Designing an antibody Fv against a Strongyloidea RmlD_sub_bind domain-containing protein

The surface this antibody covers on its target, an RmlD_sub_bind domain-containing protein from Strongyloidea, runs from a loop bearing both acidic and basic side chains, along a helix, to a strand and neighbouring helices. All structures and effects described here are computed predictions, and none rests on measurement.

Target sequence: MTYFNEKGWENINARITLPLTFDLDQPRNLLSKIITYKEIFDLPVSISILPDCFRALLSLMEKRFGGTLNLVNPEPISLYEIVRVYKEIVDPSIDPKPIGTSSERGQTLLATKGNCALDTTLLESLEDIPKSMTSLRANFEKMRQM

Starting antibody: VH: EVKLHQSGAELVNPGASVKISCKAPGYTSRVGFMEWVKQRPGHGLEWIGEINTRKLTTNYNEKFKDKATFTADTSSNTAYMQLSSLTSDDSAVYYCAKDFILYWGQGTTVTVSS VL: DIELTQSPSSMYASLGERVTITCKASQDIDLDLNWFQQKPGKSPKTLIYHTIGYQDGVPSRFSGSGSGQDYSLIISSLEFEDMGIYYCLQLLDLPYTFGGGTKLELK

Numbering is sequential along each chain and follows no antibody scheme. Binder residues are marked VH or VL, and unmarked residues belong to the target.

At the start, VH covers the loop around Asp25 and the helix around Ser32 and Thr36. VL pairs charges with Arg28 and Lys33 and forms backbone hydrogen bonds with the strand at Glu39 and Phe41. Each mutant is built on and compared with the current lead, the best design so far.

1. Q: Can the VL p.Tyr49Arg mutant out-bind the starting design? A: No, it is predicted to fall short. The framework residue VL Tyr49 rests against Tyr37 and Lys38 and hydrogen-bonds to the backbone of Lys38 and Glu39. Arginine keeps contact with Tyr37 and bonds to Thr36, but gives up those backbone bonds, while VH Leu102 loses Thr36 and Tyr37. A rigid ring with a hydroxyl probably fits here better than a flexible, charged chain. Tyrosine stays.

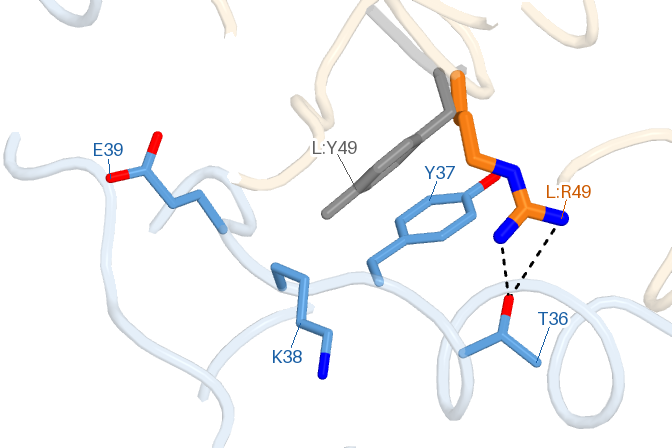
VL p.Tyr49Arg, with the old side chain in gray, the new one in orange, and target Thr36, Tyr37, Lys38 and Glu39 in blue. In every panel, a dashed line is a polar contact in that particular model; only those that persist from model to model count as bonds in the text.

2. Q: Does the VL p.Pro95Thr mutant outperform the current lead at binding? A: Yes, it does in the prediction. Neither residue at this CDR-L3 position makes steady contact with the target. Elsewhere, VH Phe100 gains Thr36, VH Phe33 loses Gln26, and the salt bridge from VL Asp93 to Arg28 disappears. These changes do not clearly explain the gain, though removing proline may let the loop settle differently. This mutant becomes the current lead.

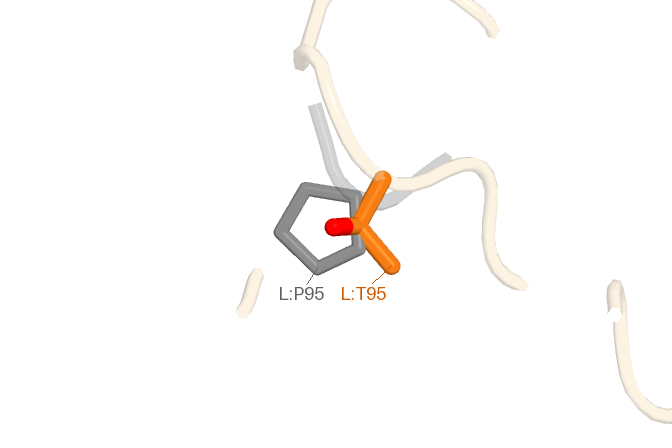
VL p.Pro95Thr, with no target residue near enough to be drawn.

3. Q: Does VL p.Tyr49Gly + VL p.Gly53Lys compromise binding? A: Yes, predicted binding is severely compromised. VL Gly49 retains none of the tyrosine's contacts. VL Gly53 only grazes Glu39 and Ile99, whereas lysine lies against Tyr37 and Lys38. The backbone pairing of VL Ile52 with Phe41 and VL Tyr54 with Glu39 is also lost. The hold on the strand appears to loosen, but either mutation could be responsible. Both are dropped.

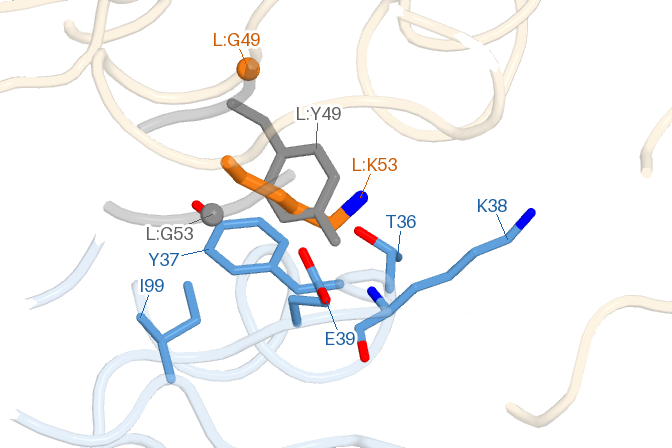
VL p.Tyr49Gly + VL p.Gly53Lys beside target Thr36, Tyr37, Lys38, Glu39 and Ile99.

4. Q: What verdict would you give VH p.Asn59Tyr + VL p.Thr51Phe for binding the target? A: Unfavourable; computed binding goes down. VH Asn59 has no steady contact, and tyrosine merely brushes Arg28. VL Thr51 skims Leu109, while phenylalanine reaches Leu18, Leu30 and Leu79. However, VL Tyr49 no longer rests on Lys38, nor VL His50 on Tyr37. Reaching the leucines may disturb the neighbouring fit, although the two mutations are not tested apart. Neither is kept.

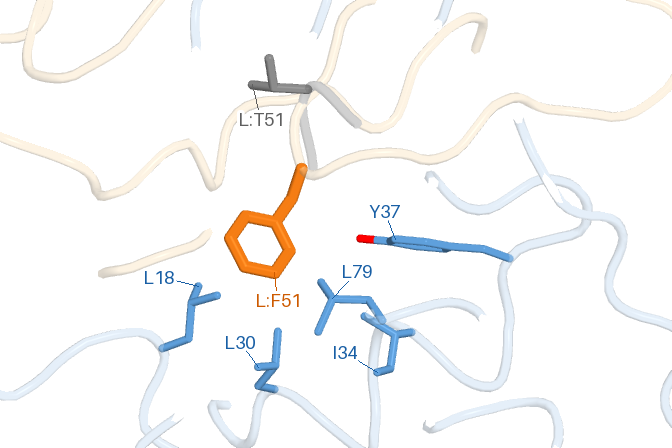
VL p.Thr51Phe, with the old binder laid onto the new pose, near target Leu18, Leu30, Ile34, Tyr37 and Leu79.

5. Q: Is binding gained or reduced with VH p.Arg30Met + VH p.Phe100Tyr? A: Reduced, according to the prediction. VH Arg30 touches Leu24 and Val90 and hydrogen-bonds to the Met143 backbone; methionine touches Val90 and Asp91 without that bond. VH Phe100 sits against Pro27, Ser32, Lys33 and Thr36. Tyrosine adds a bond to the Pro27 backbone but loses Thr36. The new hydrogen bond apparently fails to offset the losses, and neither mutation can be singled out. The current lead stands.

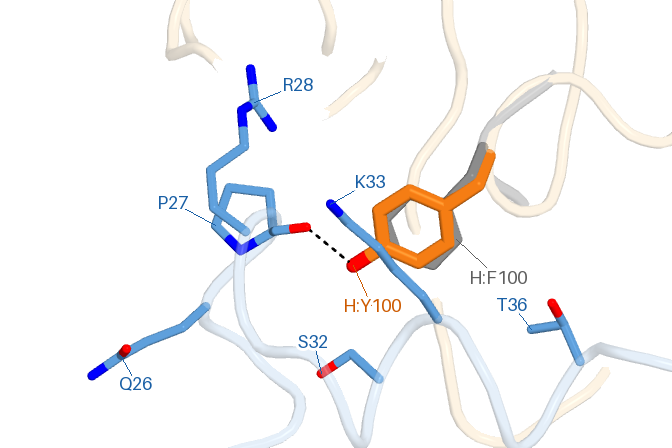
VH p.Phe100Tyr among target Gln26, Pro27, Arg28, Ser32, Lys33 and Thr36.

6. Q: Is the effect of VL p.Leu91Asn on affinity positive, negative, or null? A: Null; modelled affinity is about the same. This CDR-L3 residue bonds to Lys33 through its own backbone, which asparagine can do as well as leucine. Elsewhere, gains such as a bond from VH Tyr103 to Lys38 may balance lost packing at Thr36, Tyr37 and Lys38. The mutation is not carried forward.

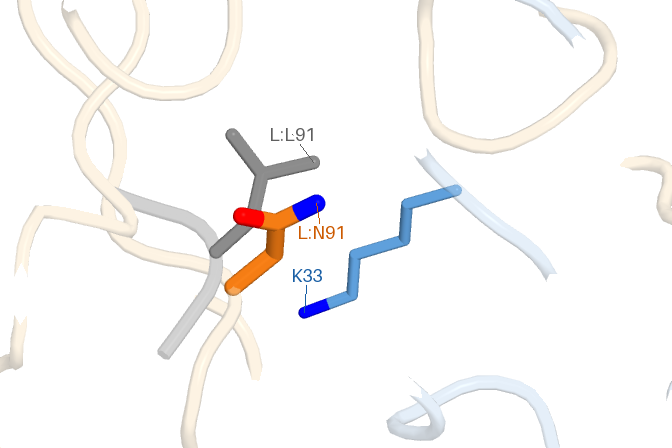
VL p.Leu91Asn next to target Lys33.

7. Q: Can the VL p.Gly53Met mutant out-bind the current lead? A: No, the prediction is a tie. Where this CDR-L2 glycine hardly meets the target, methionine lies against Tyr37, Glu39 and Ile40. VL Asp30 also gains a salt bridge with Lys113. Against that, VL Ile52 loses its backbone bond with Phe41 and VH Leu102 loses Tyr37, so the added bulk seems to trade some contacts for others. Glycine stays.

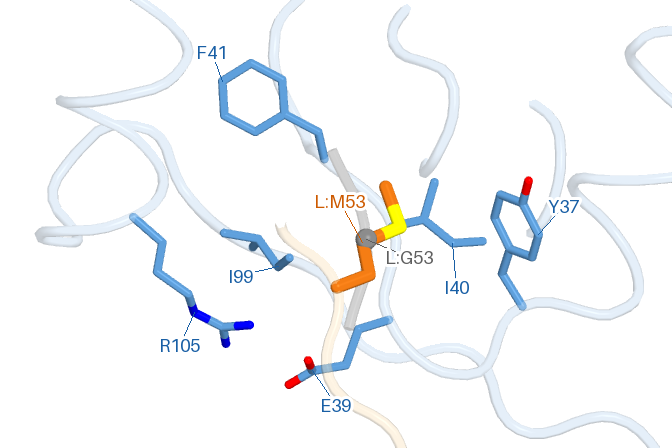
VL p.Gly53Met with target Tyr37, Glu39, Ile40, Phe41, Ile99 and Arg105.

8. Q: Does the VH p.Arg30Ser mutant outperform the current lead at binding? A: No, they are predicted to perform alike. At this CDR-H1 position, arginine's contacts with Leu24, Val90 and the Met143 backbone give way to serine's hydrogen bonds with Tyr86 and Asp91. This patch seems to offer partners to both long and short polar side chains. Arginine is retained.

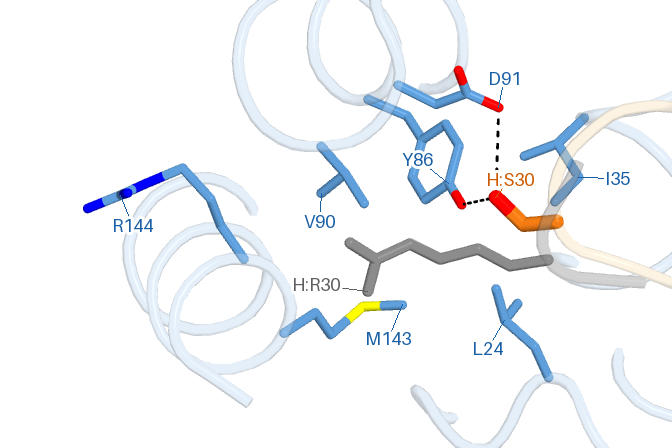
VH p.Arg30Ser near target Leu24, Tyr86, Val90, Asp91 and Met143.

9. Q: Does VH p.Phe33Tyr compromise binding? A: No, predicted binding is intact and about level. In CDR-H1, phenylalanine leans on Asp25 and Pro27, while tyrosine instead hydrogen-bonds to the Asp25 backbone. VH Glu50 and VH Phe100 lose Pro27, and VH Arg30 exchanges Met143 for Tyr86 and Asp91. The new contacts plausibly just repay those lost. The current lead is unchanged.

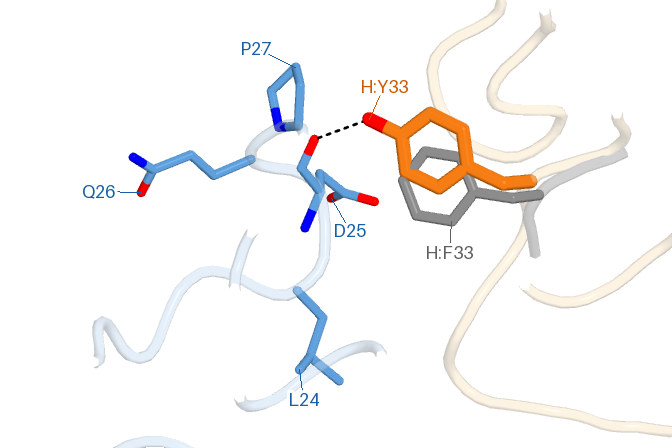
VH p.Phe33Tyr beside target Leu24, Asp25, Gln26 and Pro27.

10. Q: What verdict would you give VL p.Gly53Asp for binding the target? A: Unfavourable; binding is expected to go down. Unlike glycine, aspartate presses against Tyr37 and Ile40 and bonds to the Phe41 backbone. VL Ile52 loses its own bond with Phe41, VH Leu102 loses Tyr37, and the VL Phe62 backbone loses Arg105. Methionine causes the first two losses without a net penalty, so the difference may lie in its compensating contacts or in the cost of confining a carboxylate near Glu39. Glycine again stays.

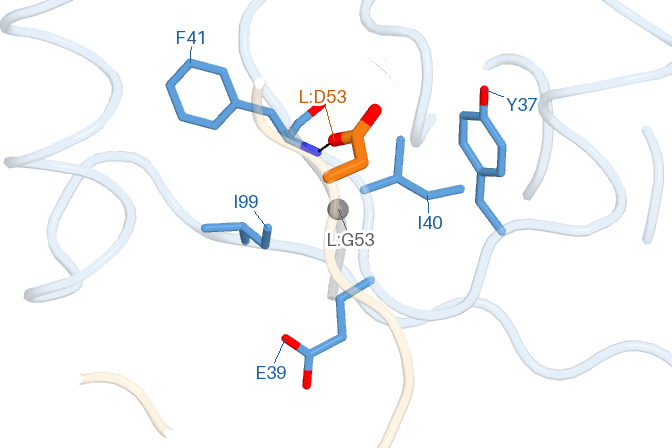
VL p.Gly53Asp with target Tyr37, Glu39, Ile40, Phe41 and Ile99.

11. Q: Is binding gained or reduced with VH p.Arg30Asn + VL p.Gly53Trp? A: Greatly reduced, as modelled. Asparagine swaps arginine's contacts for bonds with Tyr86 and Asp91. Tryptophan spreads over Tyr37, Ile40, Phe41 and Ile99, and salt bridges form elsewhere with Lys38 and Lys113. Yet VH Leu102 loses Thr36 and Tyr37, and VL Tyr49 stops resting on Lys38. Because asparagine mimics the tolerated serine, tryptophan's bulk is the likelier cause, though no mutant isolates it. Both are discarded.

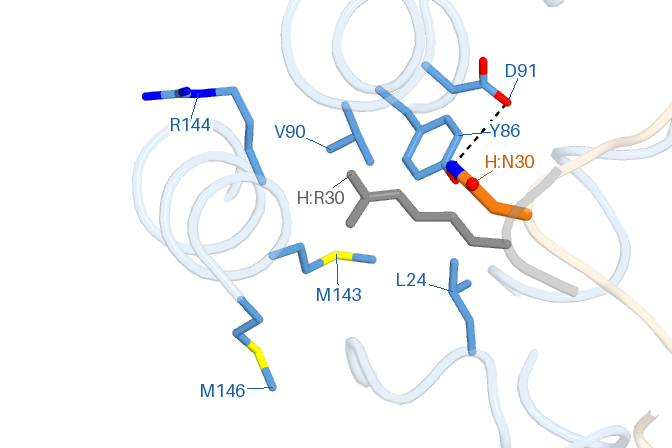
VH p.Arg30Asn near target Leu24, Tyr86, Val90, Asp91 and Met143.

12. Q: Is the effect of VH p.Phe33Met + VL p.Leu91Ile on affinity positive, negative, or null? A: Positive, in the computed comparison. Methionine gives up phenylalanine's hold on Asp25 and Pro27 and makes no steady contact here. Isoleucine keeps the backbone bond to Lys33 and also nestles against that lysine. VL Leu31 gains Leu109, and VL Ile52 gains Ile99 and a bond to Arg105 while losing its bond with Phe41. VL may be seated better, but the credit belongs to the pair. Both mutations enter the current lead.

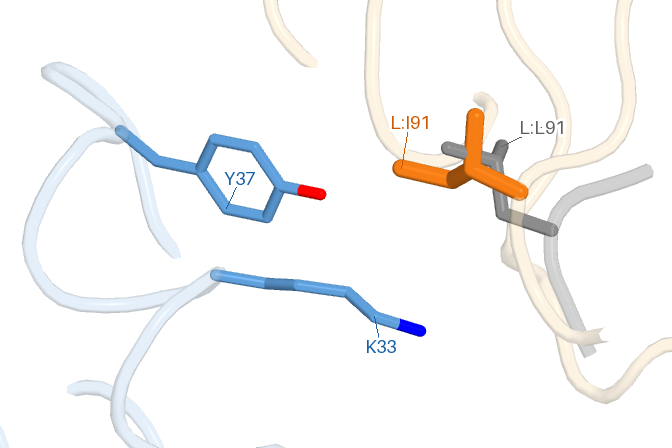
VL p.Leu91Ile beside target Lys33 and Tyr37.

13. Q: Can the VL p.Tyr54Arg mutant out-bind the current lead? A: Yes, it is predicted to. Both residues at this CDR-L2 position bond to Glu39 through their backbone and lie against Arg105. Arginine puts a positive charge near Arg105, which would normally be unfavourable, so the local contacts do not explain the gain. The acidic Glu39 may soften the repulsion, and a new bond from VH Asn52 to the Asp25 backbone may help. The mutation is kept.

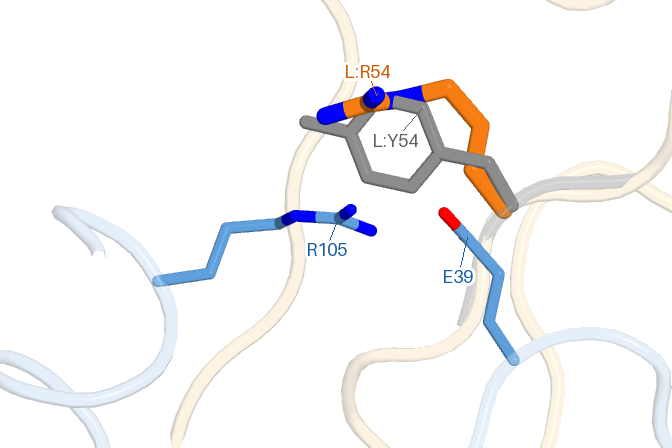
VL p.Tyr54Arg with target Glu39 and Arg105.

14. Q: Does the VH p.Asp99Asn + VL p.Leu94Tyr mutant outperform the current lead at binding? A: No, their computed binding is much alike. In CDR-H3, asparagine touches Thr36 just as aspartate does. In CDR-L3, tyrosine keeps leucine's backbone bond to Arg28, and elsewhere VH Val31 loses Ser32. The retained contacts probably depend little on these side-chain differences. Neither mutation is adopted.

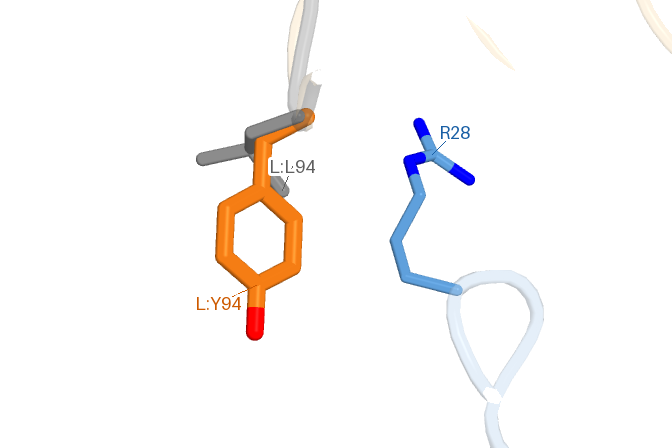
VL p.Leu94Tyr next to target Arg28.

The best design overall is VH p.Phe33Met + VL p.Tyr54Arg + VL p.Leu91Ile + VL p.Pro95Thr. It is predicted to bind far better than the starting antibody, and its interface is modelled with confidence.

Final antibody: VH: EVKLHQSGAELVNPGASVKISCKAPGYTSRVGMMEWVKQRPGHGLEWIGEINTRKLTTNYNEKFKDKATFTADTSSNTAYMQLSSLTSDDSAVYYCAKDFILYWGQGTTVTVSS VL: DIELTQSPSSMYASLGERVTITCKASQDIDLDLNWFQQKPGKSPKTLIYHTIGRQDGVPSRFSGSGSGQDYSLIISSLEFEDMGIYYCLQILDLTYTFGGGTKLELK

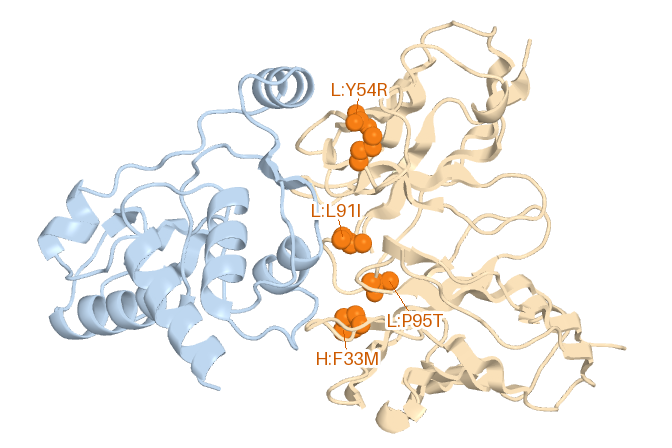
The whole final complex, with the target in pale blue, the binder in pale orange, and side chains that differ from the start as orange spheres.

What does this target want from a binder? Along its loop and helix, the predictions favour a design with complementary charges: VH Arg54 and VH Lys55 at Asp25, VH Glu50 at Arg28, and VL Asp32 at Lys33. Hydrophobic VH Val31, VH Phe100 and VH Leu102 cover the stretch from Ser32 to Tyr37. These roles are inferred from contacts, since none of these positions is mutated alone.

At the strand, the predictions favour tyrosine at VL 49 and arginine over tyrosine at VL 54, with VL Ile52 against hydrophobic Phe41, Ile99 and Leu109. Glycine suffices at VL 53, and methionine is tolerated. Elsewhere they favour threonine over proline at VL 95, and isoleucine at VL 91 together with methionine at VH 33, which touches Pro27 in the final complex. VH 30 accepts arginine or serine.

The predictions argue against arginine at VL 49 and aspartate at VL 53. They also disfavour the tested pairs containing glycine at VL 49, lysine or tryptophan at VL 53, phenylalanine at VL 51, or tyrosine at VH 100. Each of these setbacks loses some existing packing between Thr36 and Lys38. Such losses are sometimes tolerated, so a new contact is best weighed against whatever it displaces.